Designing a nanobody against a Brachyspira tetratricopeptide repeat protein

The target, a tetratricopeptide repeat protein from Brachyspira (possibly one domain of it): CNLGQYEEAIKDYNKTMELDHNESSDVYNNRGIAKYNLGQHEEAIKDYNKAIELNPNESAAYNNRGAAKKKLGQYEDALKDCKNALELCPNDKLFKENIKNIQNQYGLR

The starting nanobody, numbered sequentially rather than by an antibody scheme: EVQLQASGGGLVQAGGSLRLSCAASRSISRINLMGWYRQAPGKQRELVASILSNGNTIYPDSVKGRFAISRDNAENTVYLQMNSLKPEDTAVYYCNTQRSVNNQFWGQGTQVTVSS

Predicted complex (target, then binder):
Amino acid sequence: CNLGQYEEAIKDYNKTMELDHNESSDVYNNRGIAKYNLGQHEEAIKDYNKAIELNPNESAAYNNRGAAKKKLGQYEDALKDCKNALELCPNDKLFKENIKNIQNQYGLR
Amino acid sequence: EVQLQASGGGLVQAGGSLRLSCAASRSISRINLMGWYRQAPGKQRELVASILSNGNTIYPDSVKGRFAISRDNAENTVYLQMNSLKPEDTAVYYCNTQRSVNNQFWGQGTQVTVSS
């Protein structure tokens, strides 16, 4: 569930290449968060898109994109992103709460 | 769960410099975004610096060129170097860490007061 990686696991060449992609994805996810914190929600979504392209299993990026879409009034798309985050990380209480909040507040399933 | 402690605030004359520190109670994953925020009386908390997992930095225009965030993973510490301080920089400064926009950990604030 946690995509954060420990450097000690990178001795295998294939593992090292996977970690390099994850680090690039993490950078885009970070930049998206910073842009979101500045109120730049459309630009944040572009960064989250790139993070997901580089690592489709990064549940935080889906959750973060959902939050940015919610700020833009794109509630159905936000719900899809939050559900994708939960599918990748089924025990995450935050993702479950985000889904329920969108469903209840905006009358969605 | 990580706990953060911000320190280094104080009173400084306009044009002066301060360096804030934010120490973590345990190692923070290098994939986490680290940031500094400030809140002046009667205003909302605002971002003043972020440092990405690769070391790149992001600043709002109001502090760009004057503030510099840095990260020392060996010491589990994030710094904010503030140069060319102005009275409008007076605020309580907070550090935080986050991996998602809605799951953040905050440090206690440190007061920075810039006199004219």

Every structure and outcome here is a computed prediction, with none measured in the lab.

1. Problem: What do I31A in CDR1 and S100A in CDR3 do together? Solution: Computed binding goes down. Ala31 keeps isoleucine's packing on the target's Asp26 and backbone hydrogen bond to Asn30, and position 100 still only grazes the surface. But the nanobody shifts, and its Ser53 loses its hydrogen bonds to Asn30. Either swap could be responsible.

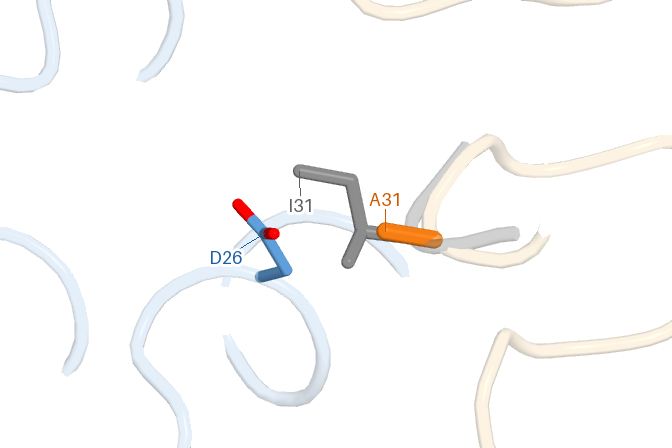
I31A beside target Asp26, with the old binder overlaid on the new pose; close-ups show old side chains in gray, new ones in orange and target residues in blue. Only one of the repeated predictions is pictured each time, with dashes for its possible hydrogen bonds; the text counts only contacts that most of the models share.

2. Problem: How does I31Y fare with L52P in CDR2? Solution: Predicted affinity decreases sharply, and the mutant has no reliable pose. Leu52 normally rests against the target's Asn30 and Arg31. Proline may distort that loop, or tyrosine may crowd the target's Asp26.

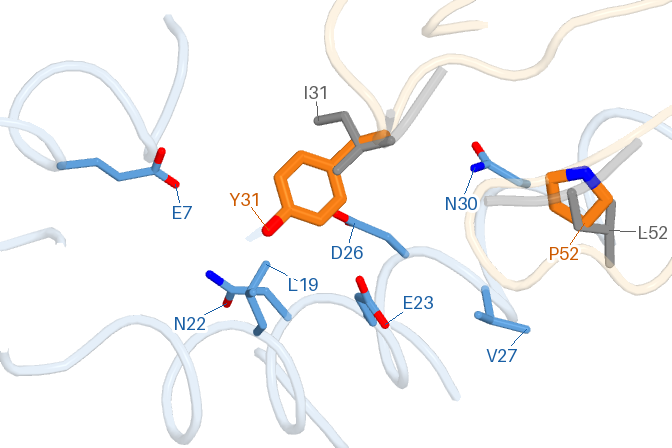
I31Y and L52P with target Asp26, Val27 and Asn30.

3. Problem: What if L52P is paired with N103D in CDR3? Solution: Computed binding drops steeply, again without a dependable pose. Asn103 hardly reaches the target's Leu94, so suspicion falls on the proline shared with the previous mutant, though it is never tested alone.

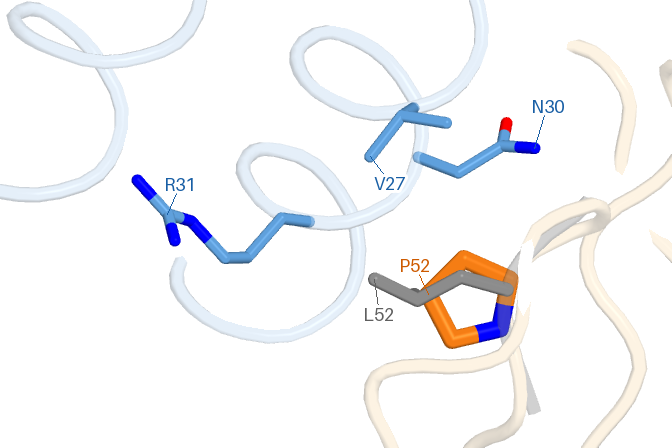
L52P with target Val27, Asn30 and Arg31.

4. Problem: What does S53R do in CDR2? Solution: It is predicted to diminish binding greatly. Ser53 hydrogen-bonds to the target's Asn30 through both backbone and side chain. The mutant cannot be placed with confidence, perhaps because arginine is too long for that close approach.

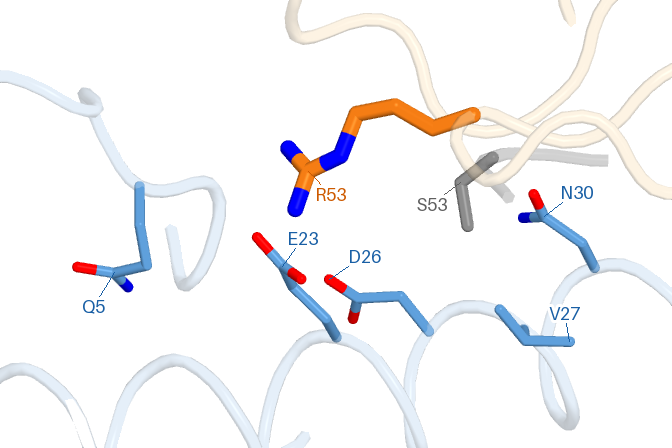
S53R overlaid on the earlier pose, near target Asp26, Val27 and Asn30.

5. Problem: How do L52K and S100T fare? Solution: Predicted affinity falls a long way, and no convincing pose emerges. Lysine would put a positive charge where leucine meets the target's positive Arg31. Repulsion is plausible, but the threonine may also contribute.

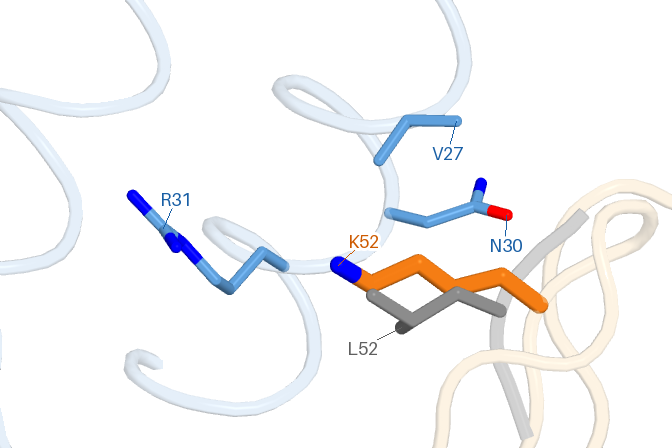
L52K overlaid on the earlier pose, near target Val27, Asn30 and Arg31.

6. Problem: What about L33R in CDR1 with S100G? Solution: Computed binding goes far down, leaving the pose uncertain. The binder's Leu33 covers the target's Asn30, Ile33 and Ala34, a largely nonpolar patch that probably suits a charge poorly. Glycine could also loosen CDR3.

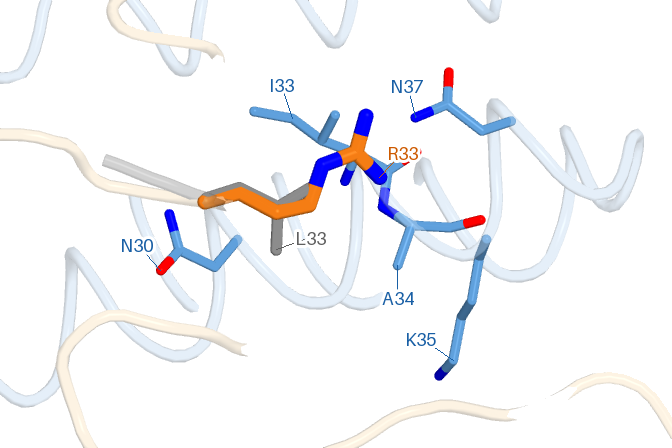
L33R overlaid on the earlier pose, near target Asn30, Ile33 and Ala34.

7. Problem: How does V101K change CDR3? Solution: The swap is predicted to diminish binding severely. Val101 nestles against the target's Ile33, Tyr36 and Asn64, with a backbone hydrogen bond to Asn64. The mutant lacks a trustworthy pose, possibly because burying lysine's charge there is costly.

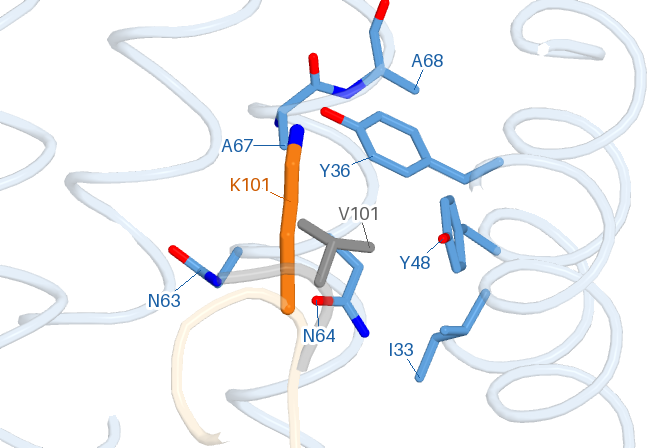
V101K overlaid on the earlier pose, near target Ile33, Tyr36 and Asn64.

8. Problem: What does I31T do alone? Solution: Predicted affinity increases, and this becomes the working design. Thr31 keeps the same contacts with the target's Asp26 and Asn30. Farther away, the binder's Arg99 gains a backbone hydrogen bond to Asn64 and its Asn102 bonds to Asn98, while its Ile58 leaves Arg31. A small polar residue may suit the acidic neighbor, though the local contacts do not explain the gain.

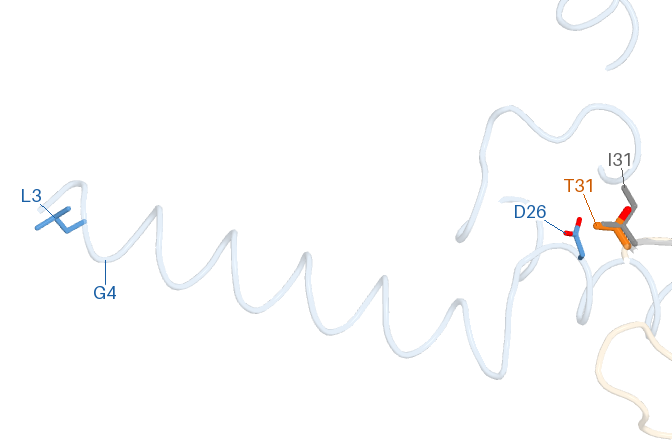
I31T with target Leu3, Gly4 and Asp26.

9. Problem: What happens with S53G? Solution: Computed binding goes down. Glycine only brushes the target's Asn30, giving up serine's hydrogen bonds, and the binder's Arg99 loses its backbone bonds to Asn29 and Asn64. Small size is apparently not enough, and the hydroxyl probably helps seat the loop.

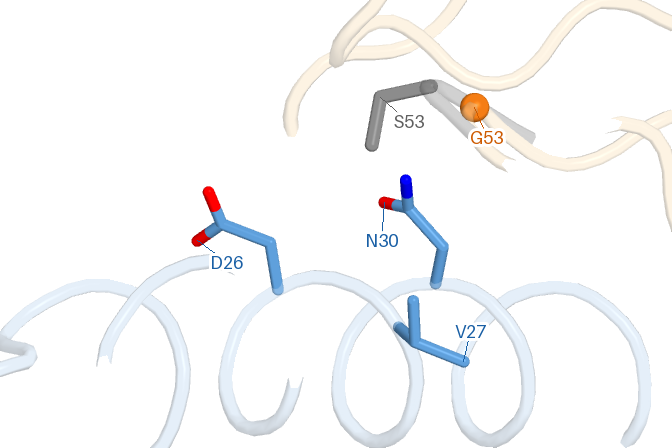
S53G with target Asp26, Val27 and Asn30.

10. Problem: How does V101Y fare? Solution: Predicted affinity decreases. Tyrosine keeps valine's contacts with the target's Tyr36 and Asn64, reaches Ala67 and hydrogen-bonds to Asn98, but it no longer packs on Ile33. That close nonpolar fit may be worth more than the extra reach.

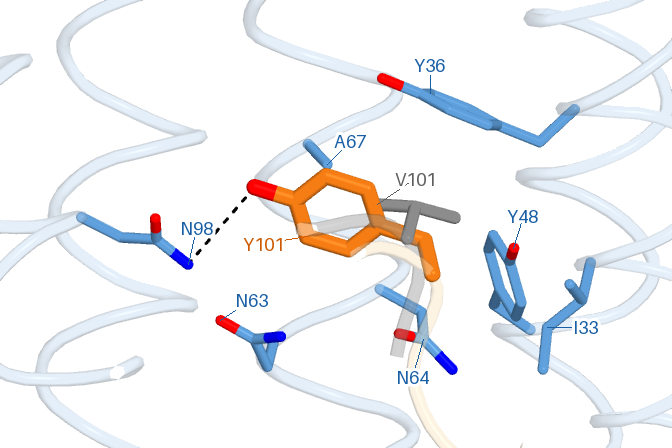
V101Y with target Ile33, Tyr36, Asn64, Ala67 and Asn98.

11. Problem: What does S53Q do? Solution: It is predicted to diminish binding. Glutamine hydrogen-bonds to the target's Asn30 and the Asp26 backbone, and lies against Val27. However, serine's backbone bond to Asn30 disappears, as do the salt bridges from the binder's Arg99 to Asp26 and Glu58. The longer side chain seems to disturb more than it adds.

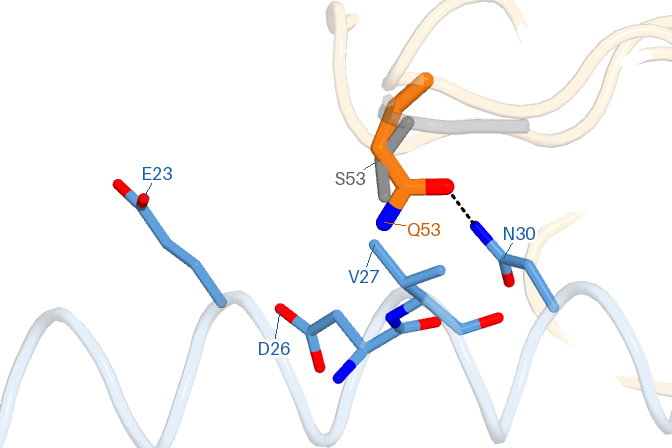
S53Q with target Asp26, Val27 and Asn30.

12. Problem: What comes of S100V? Solution: Computed binding goes up, so Val100 joins Thr31 in the working design. Serine merely skims this part of the target, whereas valine packs on Ala60 and Leu94. Its branched, nonpolar side chain probably fills space that serine leaves open.

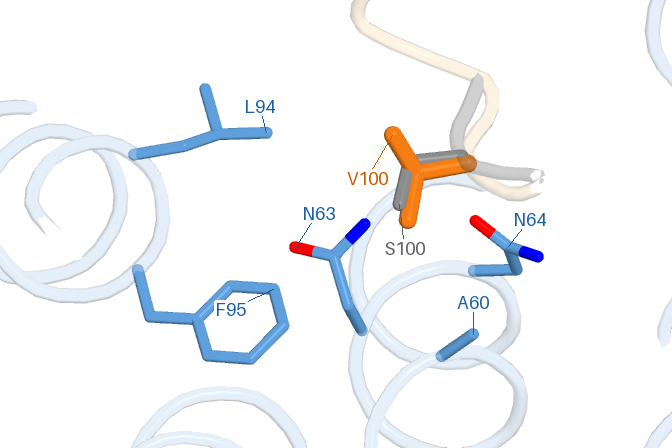
S100V with target Ala60, Asn63, Asn64 and Leu94.

13. Problem: How do L33F and N102E fare together? Solution: The pair is predicted to boost binding, and both enter the working design. Phe33 covers the same target residues as leucine: Asn30, Ile33 and Ala34. Glu102 keeps the hydrogen bond to the target's Asn63 and adds a bond to Asn98 and packing on Leu94, contacts asparagine makes only in some earlier models. Glutamate's length may help, but neither swap is isolated.

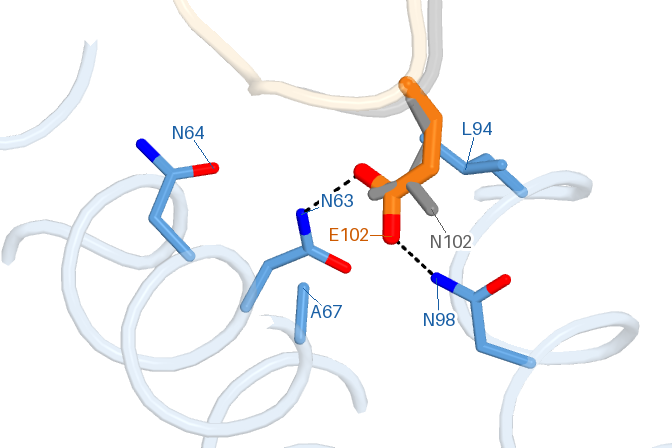
N102E with target Asn63, Leu94 and Asn98.

14. Problem: What do Q98N and V101I do in CDR3? Solution: Predicted affinity decreases sharply. Gln98 packs on the target's Ile33 and hydrogen-bonds to Asn37, while the shorter asparagine loses that bond and scarcely meets Ile33. Ile101 keeps valine's contacts and adds Ala67, yet the pose shifts and the binder's Phe33 leaves its patch. The shortening is a likely cause, though isoleucine may share the blame.

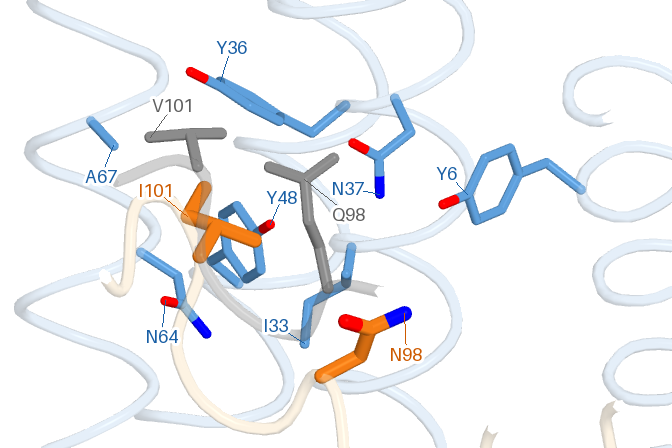
Q98N and V101I with target Ile33, Tyr36, Asn37 and Asn64.

15. Problem: What does F33V change? Solution: Computed binding holds about level, and the working design keeps phenylalanine. Valine still packs on the target's Asn30 and Ile33 but misses Ala34, while the binder's framework Tyr37 gains packing on Asn37. An aromatic ring therefore seems unnecessary here.

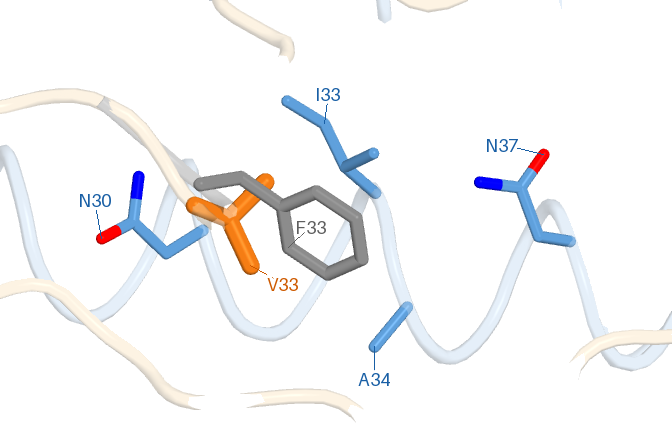
F33V with target Asn30, Ile33, Ala34 and Asn37.

16. Problem: How does S53R fare alongside N54Y? Solution: Computed binding goes down. Arg53 trades serine's bonds to the target's Asn30 for a salt bridge with Glu58. Tyr54 leaves Val27, where asparagine rests, for Asp26, Asn55 and Glu58. These contacts come with a shifted pose that pulls the binder's Thr31 off Asp26 and Asn30, which may outweigh them.

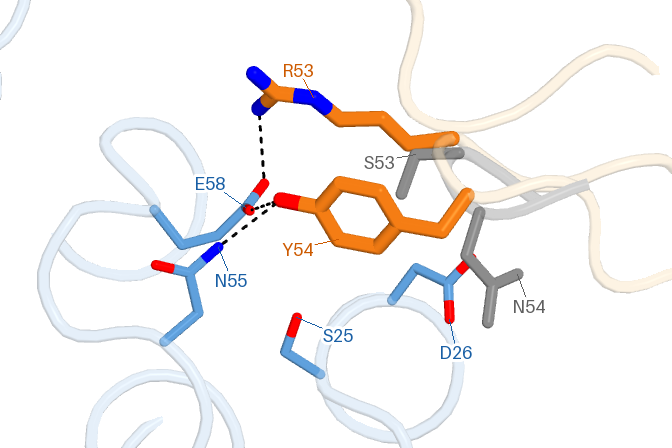
S53R and N54Y near target Asp26, Asn55 and Glu58, with the old binder overlaid on the new pose.

17. Problem: What about F33Y with S53E? Solution: Predicted affinity drops heavily. The nanobody shifts, Tyr33 loses phenylalanine's packing, and Glu53 abandons the target's Asn30 and only grazes Val27. The binder's Thr31 and Tyr37 lose their hydrogen bonds too. Glutamate may be repelled by the target's Asp26, or tyrosine's hydroxyl may fit the nonpolar patch badly.

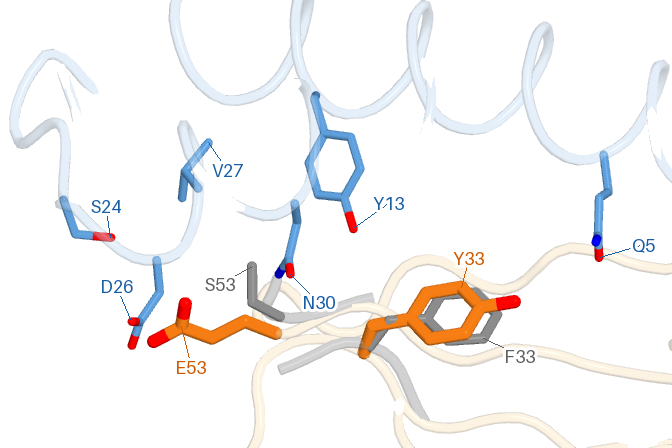
F33Y and S53E near target Asp26, Val27 and Asn30, with the old binder overlaid on the new pose.

18. Problem: What does L52I do? Solution: Computed binding is essentially unchanged, and Leu52 stays. Isoleucine keeps the packing on the target's Asn30 but loses Arg31, which suggests that this particular contact is dispensable when the side chain remains nonpolar and similar in size.

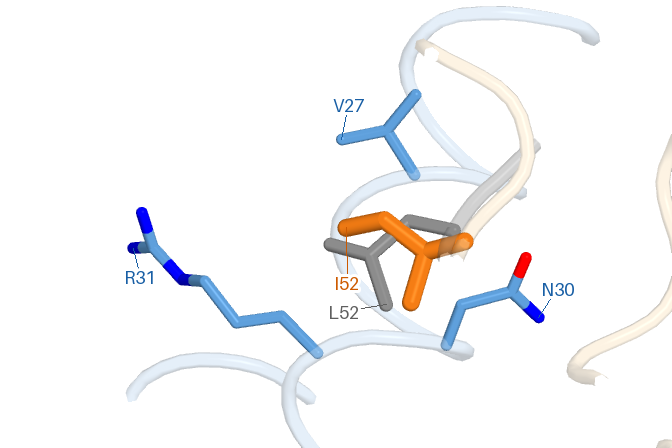
L52I with target Val27, Asn30 and Arg31.

The best design is mutant 13, which carries I31T, L33F, S100V and N102E and has far higher predicted affinity than the start: EVQLQASGGGLVQAGGSLRLSCAASRSISRTNFMGWYRQAPGKQRELVASILSNGNTIYPDSVKGRFAISRDNAENTVYLQMNSLKPEDTAVYYCNTQRVVENQFWGQGTQVTVSS

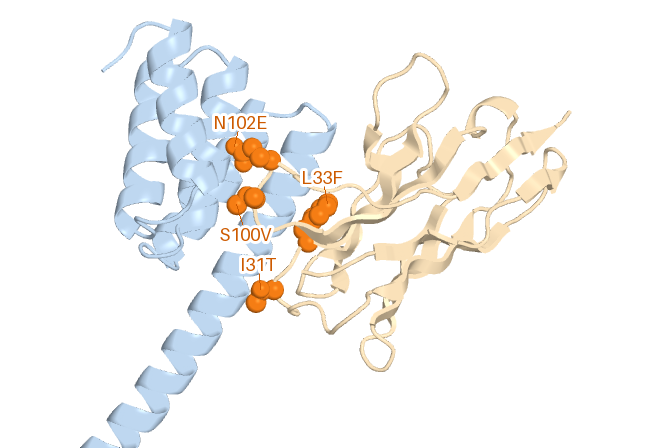
The final complex, with the target pale blue, the binder pale orange and side chains that differ from the start as orange spheres.

The predictions favor a binder that grips the target's helix from Asp26 to Leu38 and extends CDR3 toward Asn64 and Leu94. Around the target's Asn30, they favor threonine at binder position 31, leucine or isoleucine at 52, and above all serine at 53, where every replacement tried lowers computed binding. Position 33 suits a nonpolar residue against the target's Ile33, with phenylalanine and valine about equal.

In CDR3, the favored arrangement keeps Gln98 bonded to the target's Asn37 and Arg99 paired with Asp26 and Glu58, although neither is tested alone. Valine at 100 covers the target's Ala60 and Leu94, and valine at 101 fits against Ile33 and Tyr36. Glutamate at 102, adopted together with Phe33, reaches the target's Asn63 and Asn98.

The predictions argue against lysine or tyrosine at 101 and long side chains or glycine at 53. On the weaker evidence of paired swaps, they also disfavor proline or lysine at 52, arginine or tyrosine at 33, and a shorter residue at 98. New contacts tend not to pay when they cost the existing hold on the target's Asn30 and Ile33.